Student: How does a minibinder grip a site that mixes greasy leucines, charged side chains and an exposed loop backbone? The target is a Rickettsia toxin, or possibly one domain of it.

Target: MMSKILPYKLTRIAESDLLQIKYYSEEVWGQDITKKYLTQIHNKCIEICNFPHIRINRPEIFESVKSIAINSHMILYALVDNKIEILRVLHKNMDITKIYSKKLT

Starting binder: DEEYVDGPEAMFLLVFSDLIEELLEEYGVDLPYGEKIVEEIARLFYEAFYEYAEENGLDADEIDILELSEEEARELIEKFIKKIKEDRKNQ

Co-folded model of the target and the binder:
């Protein structure tokens, strides 16, 4: 039996992140580049499924959250019950600590 | 809270959204909004995918649907749309 690592899941928020990336990229670079870029993001998610423990930990966000870069974006994910959950896909220019911190003084 | 969707399926719908819209219009299928419709659509897509794999002699567990060519994706999407039409007739 040739079982593979289970496919990844997206949170609804991550799905929304990807939809915004799609709209922006289509407007700026057109449909063909956007299809390639979204496919590259998918391939990175598959890579995460195959090698879930070899990524950079992001404890400043949450204890179990990891990240990996893809071009101008960063994928935030967690391994939960042997499944990869894609939490967010954020632009690299975003300050993650400010996004996830409660309130600045 | 923990609302999740299948990653590859969601990405397929994003990548091929223009082709899906084109084919929905061509077949005269209107997808009404709503959470119940979304769950039903996901089930019908899954059924279409397994039929596509079987008809083409493929192992569904080995297929990355995002590596399909536009011609292959069109075949899958047409099966999906036909399932939507059949489901509506059998209400």
């Amino acid at each position: 039996m040739m079982s593979k690592i289970l496919p990844y899941k997206l949170t609804r928020i991550a799905e929304s992140d990807l939809l915004q990336i799609k709209y922006y990229s289509e407007e700026v670079w057109g449909q063909d580049i956007t299809k390639k870029y979204l496919t590259q993001i998918h391939n990175k998610c598959i890579e995460i499924c195959n090698f879930p423990h070899i990524r950079i930990n992001r404890p400043e966000i949450f204890e179990s959250v990891k990240s990996i870069a893809i071009n101008s974006h960063m994928i935030l994910y967690a391994l939960v019950d042997n499944k990869i959950e894609i939490l967010r896909v954020l632009h690299k220019n975003m300050d993650i600590t400010k996004i996830y911190s409660k309130k600045l003084t | 809270d923990e609302e999740y969707v299948d990653g590859p399926e969601a990405m397929f719908l994003l990548v091929f959204s223009d082709l899906i819209e084109e084919l929905l219009e061509e077949y005269g299928v209107d997808l009404p909004y709503g959470e119940k419709i979304v769950e039903e659509i996901a089930r019908l897509f899954y059924e279409a995918f397994y039929e596509y794999a079987e008809e083409n002699g493929l192992d569904a567990d080995e297929i990355d649907i995002l590596e399909l060519s536009e011609e292959e994706a069109r075949e899958l999407i047409e099966k999906f749309i036909k399932k939507i039409k059949e489901d509506r007739k059998n209400q």

Tutor: It has to suit all three chemistries. Every structure and binding effect here is computed, not measured in a laboratory.

Student: Is E3S/G7Q/L66N predicted to be enhancing, neutral or detrimental?

Tutor: Strongly detrimental, with no reliable pose. Originally, binder Glu3 forms a salt bridge with target Arg12, Gly7 hydrogen-bonds to the backbone of target Tyr8, and Leu66 rests against target His42. Losing charge, adding bulk or losing grease could each contribute.

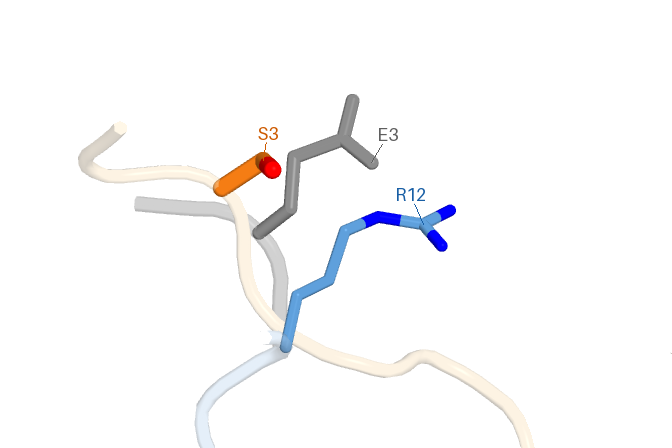
E3S beside target Arg12, with the old side chain gray, the new one orange and target residues blue. Each close-up shows one of several predicted models, with close polar atoms joined by dashes; the discussion ignores those that don't recur across predictions.

Student: Should I prioritize E3K/Y4F/G7V?

Tutor: No, predicted binding falls sharply. Lys3 loses the salt bridge, and Phe4 loses the hydrogen bond to target Glu85. Val7 presses against the target's loop without glycine's backbone bond. The pose shifts and binder Pro8 loses its packing, suggesting that position 7 lacks room for a side chain.

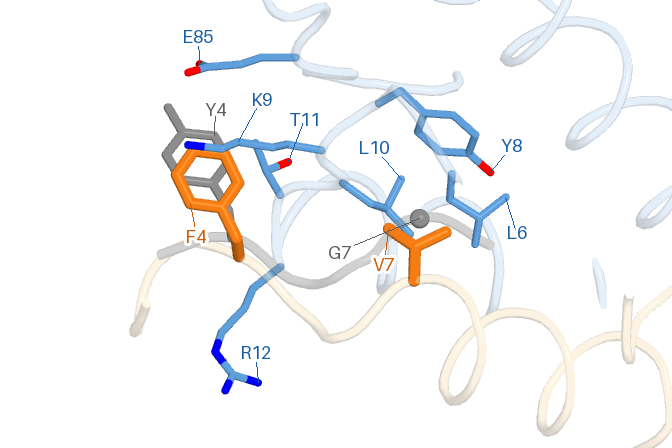
Y4F and G7V with target Tyr8, Lys9 and Glu85.

Student: What does Y4D/P8A/A10P do to target engagement?

Tutor: Probably weakens it greatly; no dependable complex emerges. Aspartate replaces a ring lying against target Lys9, Thr11 and Glu85, and may repel that glutamate. Alanine trims Pro8's surface against target Pro7, Tyr8 and His42, while proline at 10 could strain the binder's first helix.

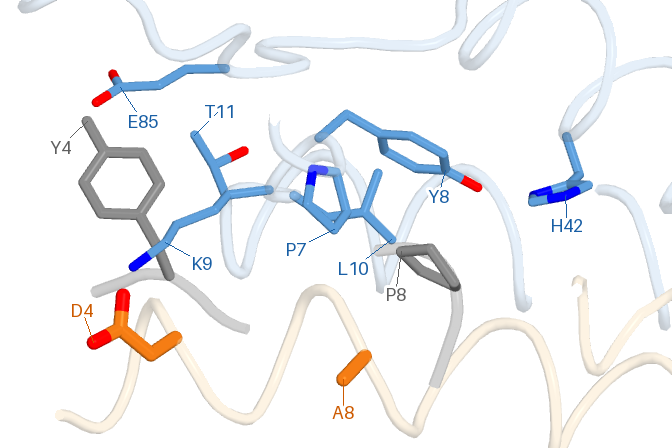
P8A and Y4D overlaid on the earlier pose, near target Tyr8, His42 and Glu85.

Student: True or false: E3R/L14M/L66Q binds less well than the best design so far.

Tutor: True, as modelled. Arg3 forfeits the salt bridge, and Met14 trades target Lys22 for Glu15. Gln66 adds a hydrogen bond to target His42, but binder Asp64 stops packing there, so an extra bond need not mean a net gain.

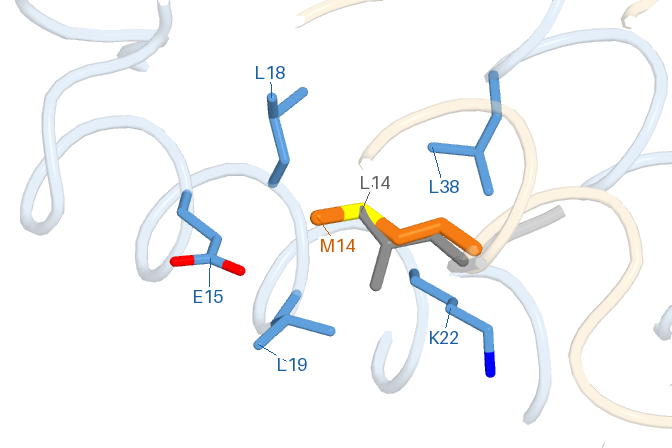
L14M among target Glu15, Leu18, Leu19 and Lys22.

Student: Does Y4D/L14E/V15T weaken or strengthen the grip?

Tutor: It is expected to weaken it severely, leaving the pose uncertain. Besides losing the ring, the binder gains polar groups where Leu14 covered target Leu18 and Leu19, and Val15 met target Leu38. Burying those groups is plausibly costly.

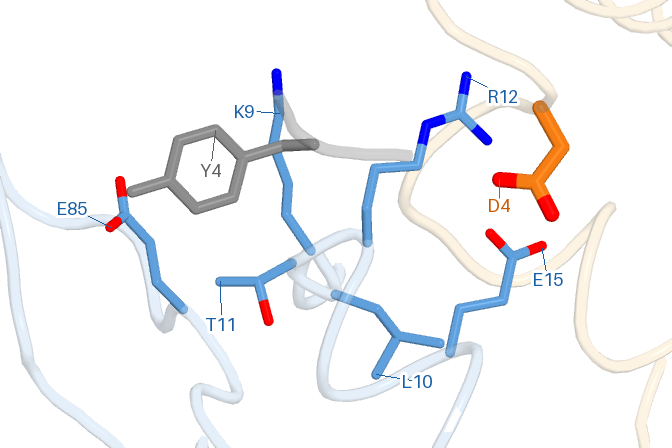
Y4D overlaid on the earlier pose, near target Lys9, Thr11 and Glu85.

Student: Can Y4F/M11L/V15A be regarded as beneficial?

Tutor: No, it looks inconsequential in the prediction. Phe4 preserves the ring's packing, Leu11 still reaches target Leu18, Leu38 and His42, and Ala15 retains Leu38. Tyrosine's hydroxyl seems dispensable here. The best design so far remains the starting one.

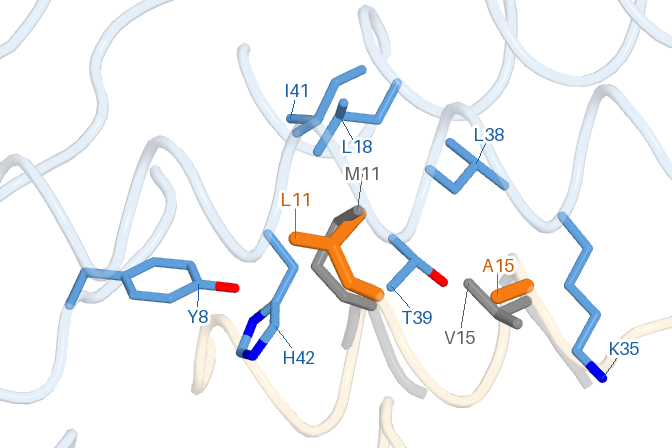
M11L and V15A with target Leu18, Leu38 and His42.

Student: How would you classify D6R/G7E/E70K?

Tutor: As highly detrimental to computed affinity, without a trustworthy pose. Binder Asp6 only grazed the target, but Gly7 again gains a side chain, and lysine replaces Glu70, the salt-bridge partner of target Lys35. Crowding and repulsion are both possible.

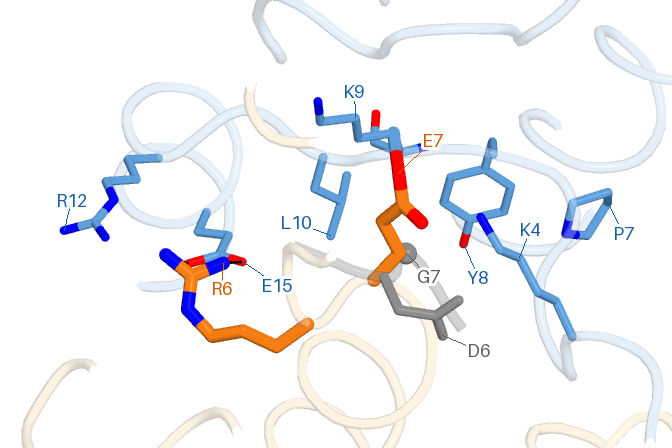
G7E and D6R near target Pro7, Tyr8 and Lys9.

Student: Is D6H/V15T/E62K worth prioritizing?

Tutor: No, modelled binding drops steeply. Positions 6 and 62 had little contact to lose. Thr15 only brushes target Lys35 and Leu38, where valine packed, and binder Asp64 loses its packing on His42. A hydroxyl may suit that patch poorly, though these changes hardly explain so large a drop.

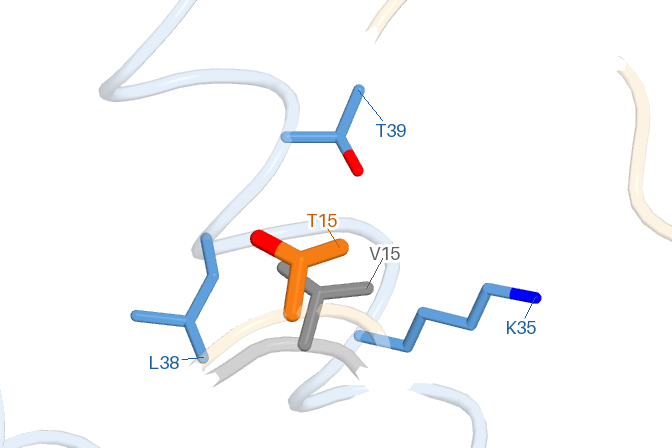
V15T beside target Lys35, Leu38 and Thr39.

Student: What do you predict for E3Q/D18Q/V38L?

Tutor: Probably no change in engagement. Gln3 keeps the backbone bond to target Arg12 without the salt bridge. Gln18 removes a like-charge pairing with target Glu26 but trades a hydrogen bond to Gln31 for packing, and Leu38 of the binder makes no lasting contact. Gains and losses may cancel.

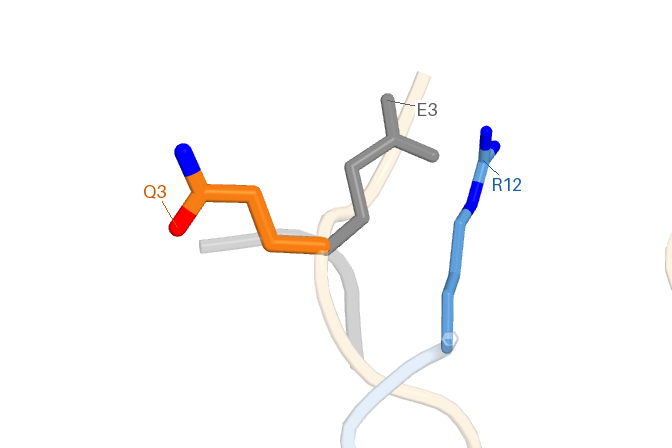
E3Q beside target Arg12.

Student: True or false: Y4H/S17K/E70M falls short of the best design so far.

Tutor: True, it is predicted to bind less well. His4 keeps tyrosine's contacts, but Lys17 replaces a hydrogen bond to target Lys22 with packing between like charges. Met70 gives up the salt bridge, and binder Asp64 lets go of target His42.

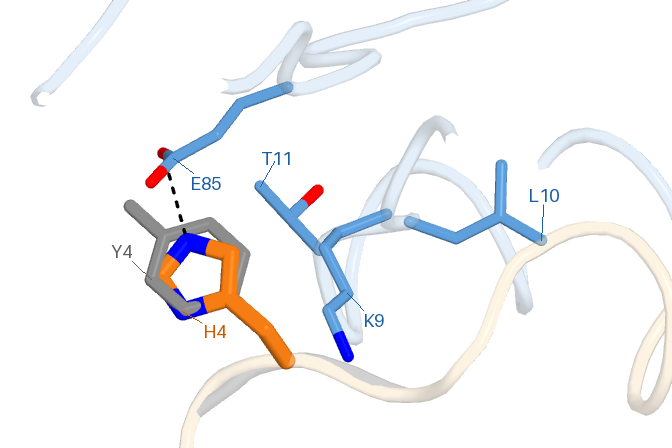
Y4H with target Lys9, Thr11 and Glu85.

Student: Which way does M11L/I37V/V38S move the grip?

Tutor: It strengthens the predicted grip, and these swaps carry forward. Leu11 keeps target Leu38 and His42 while losing Leu18 and Ile41, and Ser38 has no lasting contact. Binder Val37 and Tyr33 now reach target Glu15, by packing and a hydrogen bond respectively. Binder Asp18 no longer sits close to target Glu26. These shifts may help, although no swap is isolated, and the gain comes despite losing Glu70's salt bridge.

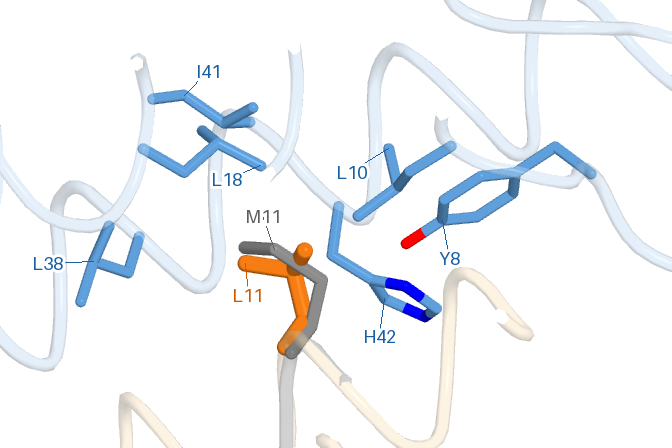
M11L among target Leu18, Leu38, Ile41 and His42.

Student: On that new background, is E3Q/G7L/S17R beneficial?

Tutor: No, it is computed to be very detrimental, with no convincing pose. E3Q was tolerated earlier, so suspicion falls on leucine crowding the backbone bond to target Tyr8, or arginine facing target Lys22.

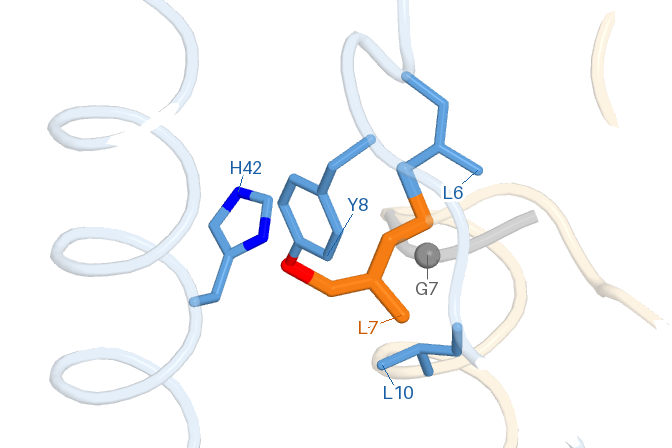
G7L near target Leu6, Tyr8, Leu10 and His42.

Student: Enhancing, neutral or detrimental: A10L/G34H/K83R?

Tutor: Enhancing, by prediction, so this becomes the best design so far. Binder Ala10 scarcely reached target Leu10, whereas leucine packs against both it and Glu15. Filling that gap is the likeliest explanation, though His34 and Arg83, which stay off the target, could act indirectly.

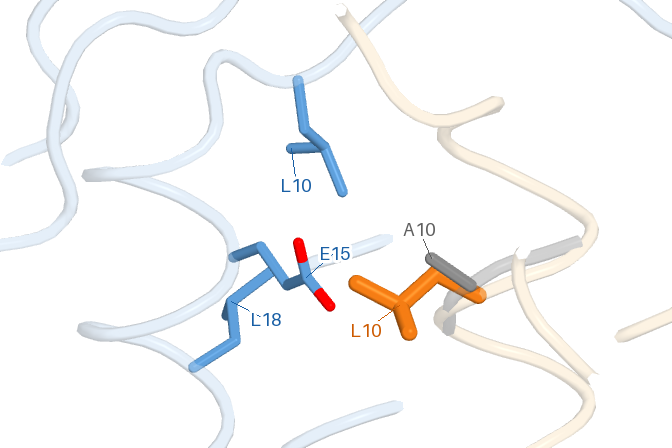
A10L with target Leu10, Glu15 and Leu18.

Student: Should E3N/E9I/K85A get priority?

Tutor: There is no particular reason; expected binding is about the same. Asn3 restores a backbone bond to target Arg12, while binder Tyr33 loses packing on target Glu15. Positions 9 and 85 stay clear of the interface.

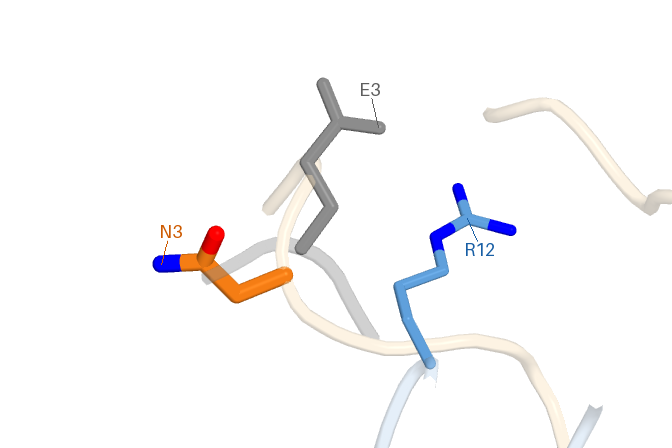
E3N beside target Arg12.

Student: What is the likely consequence of L10I/L66H/E67D?

Tutor: Probably weaker engagement. Ile10 keeps target Leu10 but loses Glu15, perhaps because it branches closer to the backbone. The shorter Asp67 loses the hydrogen bond to target Asn43. His66 bonds to target His42, but binder Asp64 again stops packing there.

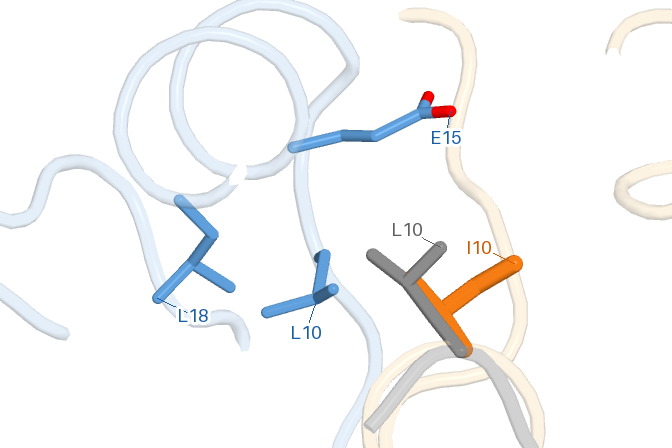
L10I with target Leu10, Glu15 and Leu18.

Student: True or false: E2N/E9I/K79I binds less well than the best design so far.

Tutor: False; it is modelled to bind about as well. Asn2 adds a backbone hydrogen bond to target Arg12 without evident benefit, and positions 9 and 79 remain out of contact.

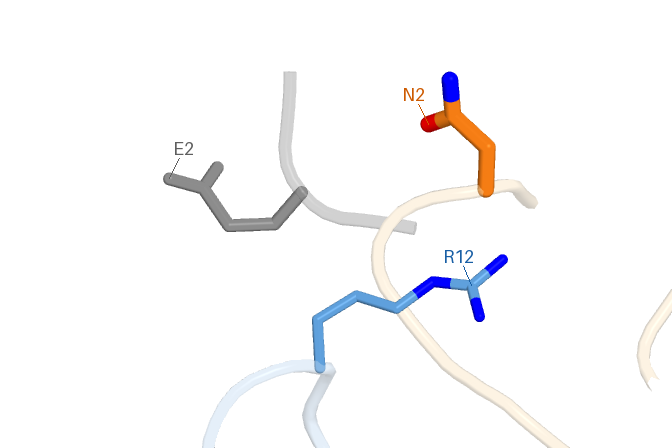
E2N near target Arg12, with the old binder overlaid on the new pose.

Student: Which design comes out best overall?

Tutor: The one carrying A10L/M11L/G34H/I37V/V38S/K83R, with a confidently modelled interface and better predicted binding than the start.

Final binder: DEEYVDGPELLFLLVFSDLIEELLEEYGVDLPYHEKVSEEIARLFYEAFYEYAEENGLDADEIDILELSEEEARELIEKFIKRIKEDRKNQ

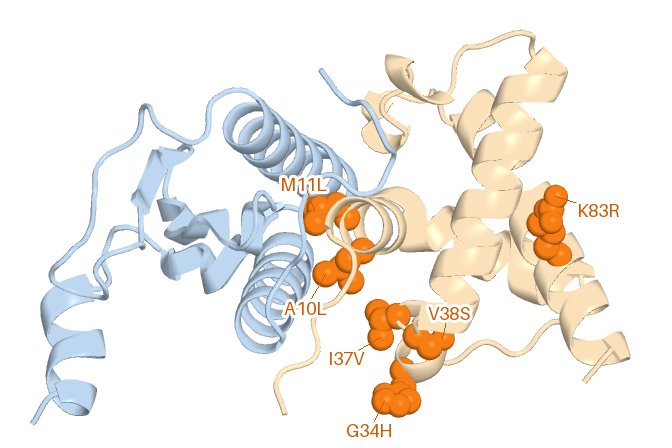
The final complex, with the target pale blue, the binder pale orange and changed side chains as orange spheres.

Student: So what does this target want?

Tutor: Since swaps came in groups, these preferences are inferences. Along the target's loop, the predictions favor an aromatic ring at binder position 4, backbone pairing through Val5 and Gly7, and Pro8 packed against it. Against the target's leucines, they favor nonpolar side chains: leucine at 10, 11 and 14, and valine or alanine at 15.

Around that core, the best design hydrogen-bonds Ser17, Asp18, Tyr33 and Glu67 to target Lys22, Gln31, Glu15 and Asn43 respectively, and holds target His42 with Asp64 and Leu66. The original salt bridges appear expendable. The predictions argue against any side chain at 7, aspartate at 4, glutamate or threonine in the greasy core, positive charge at 17 and polar replacements for Leu66.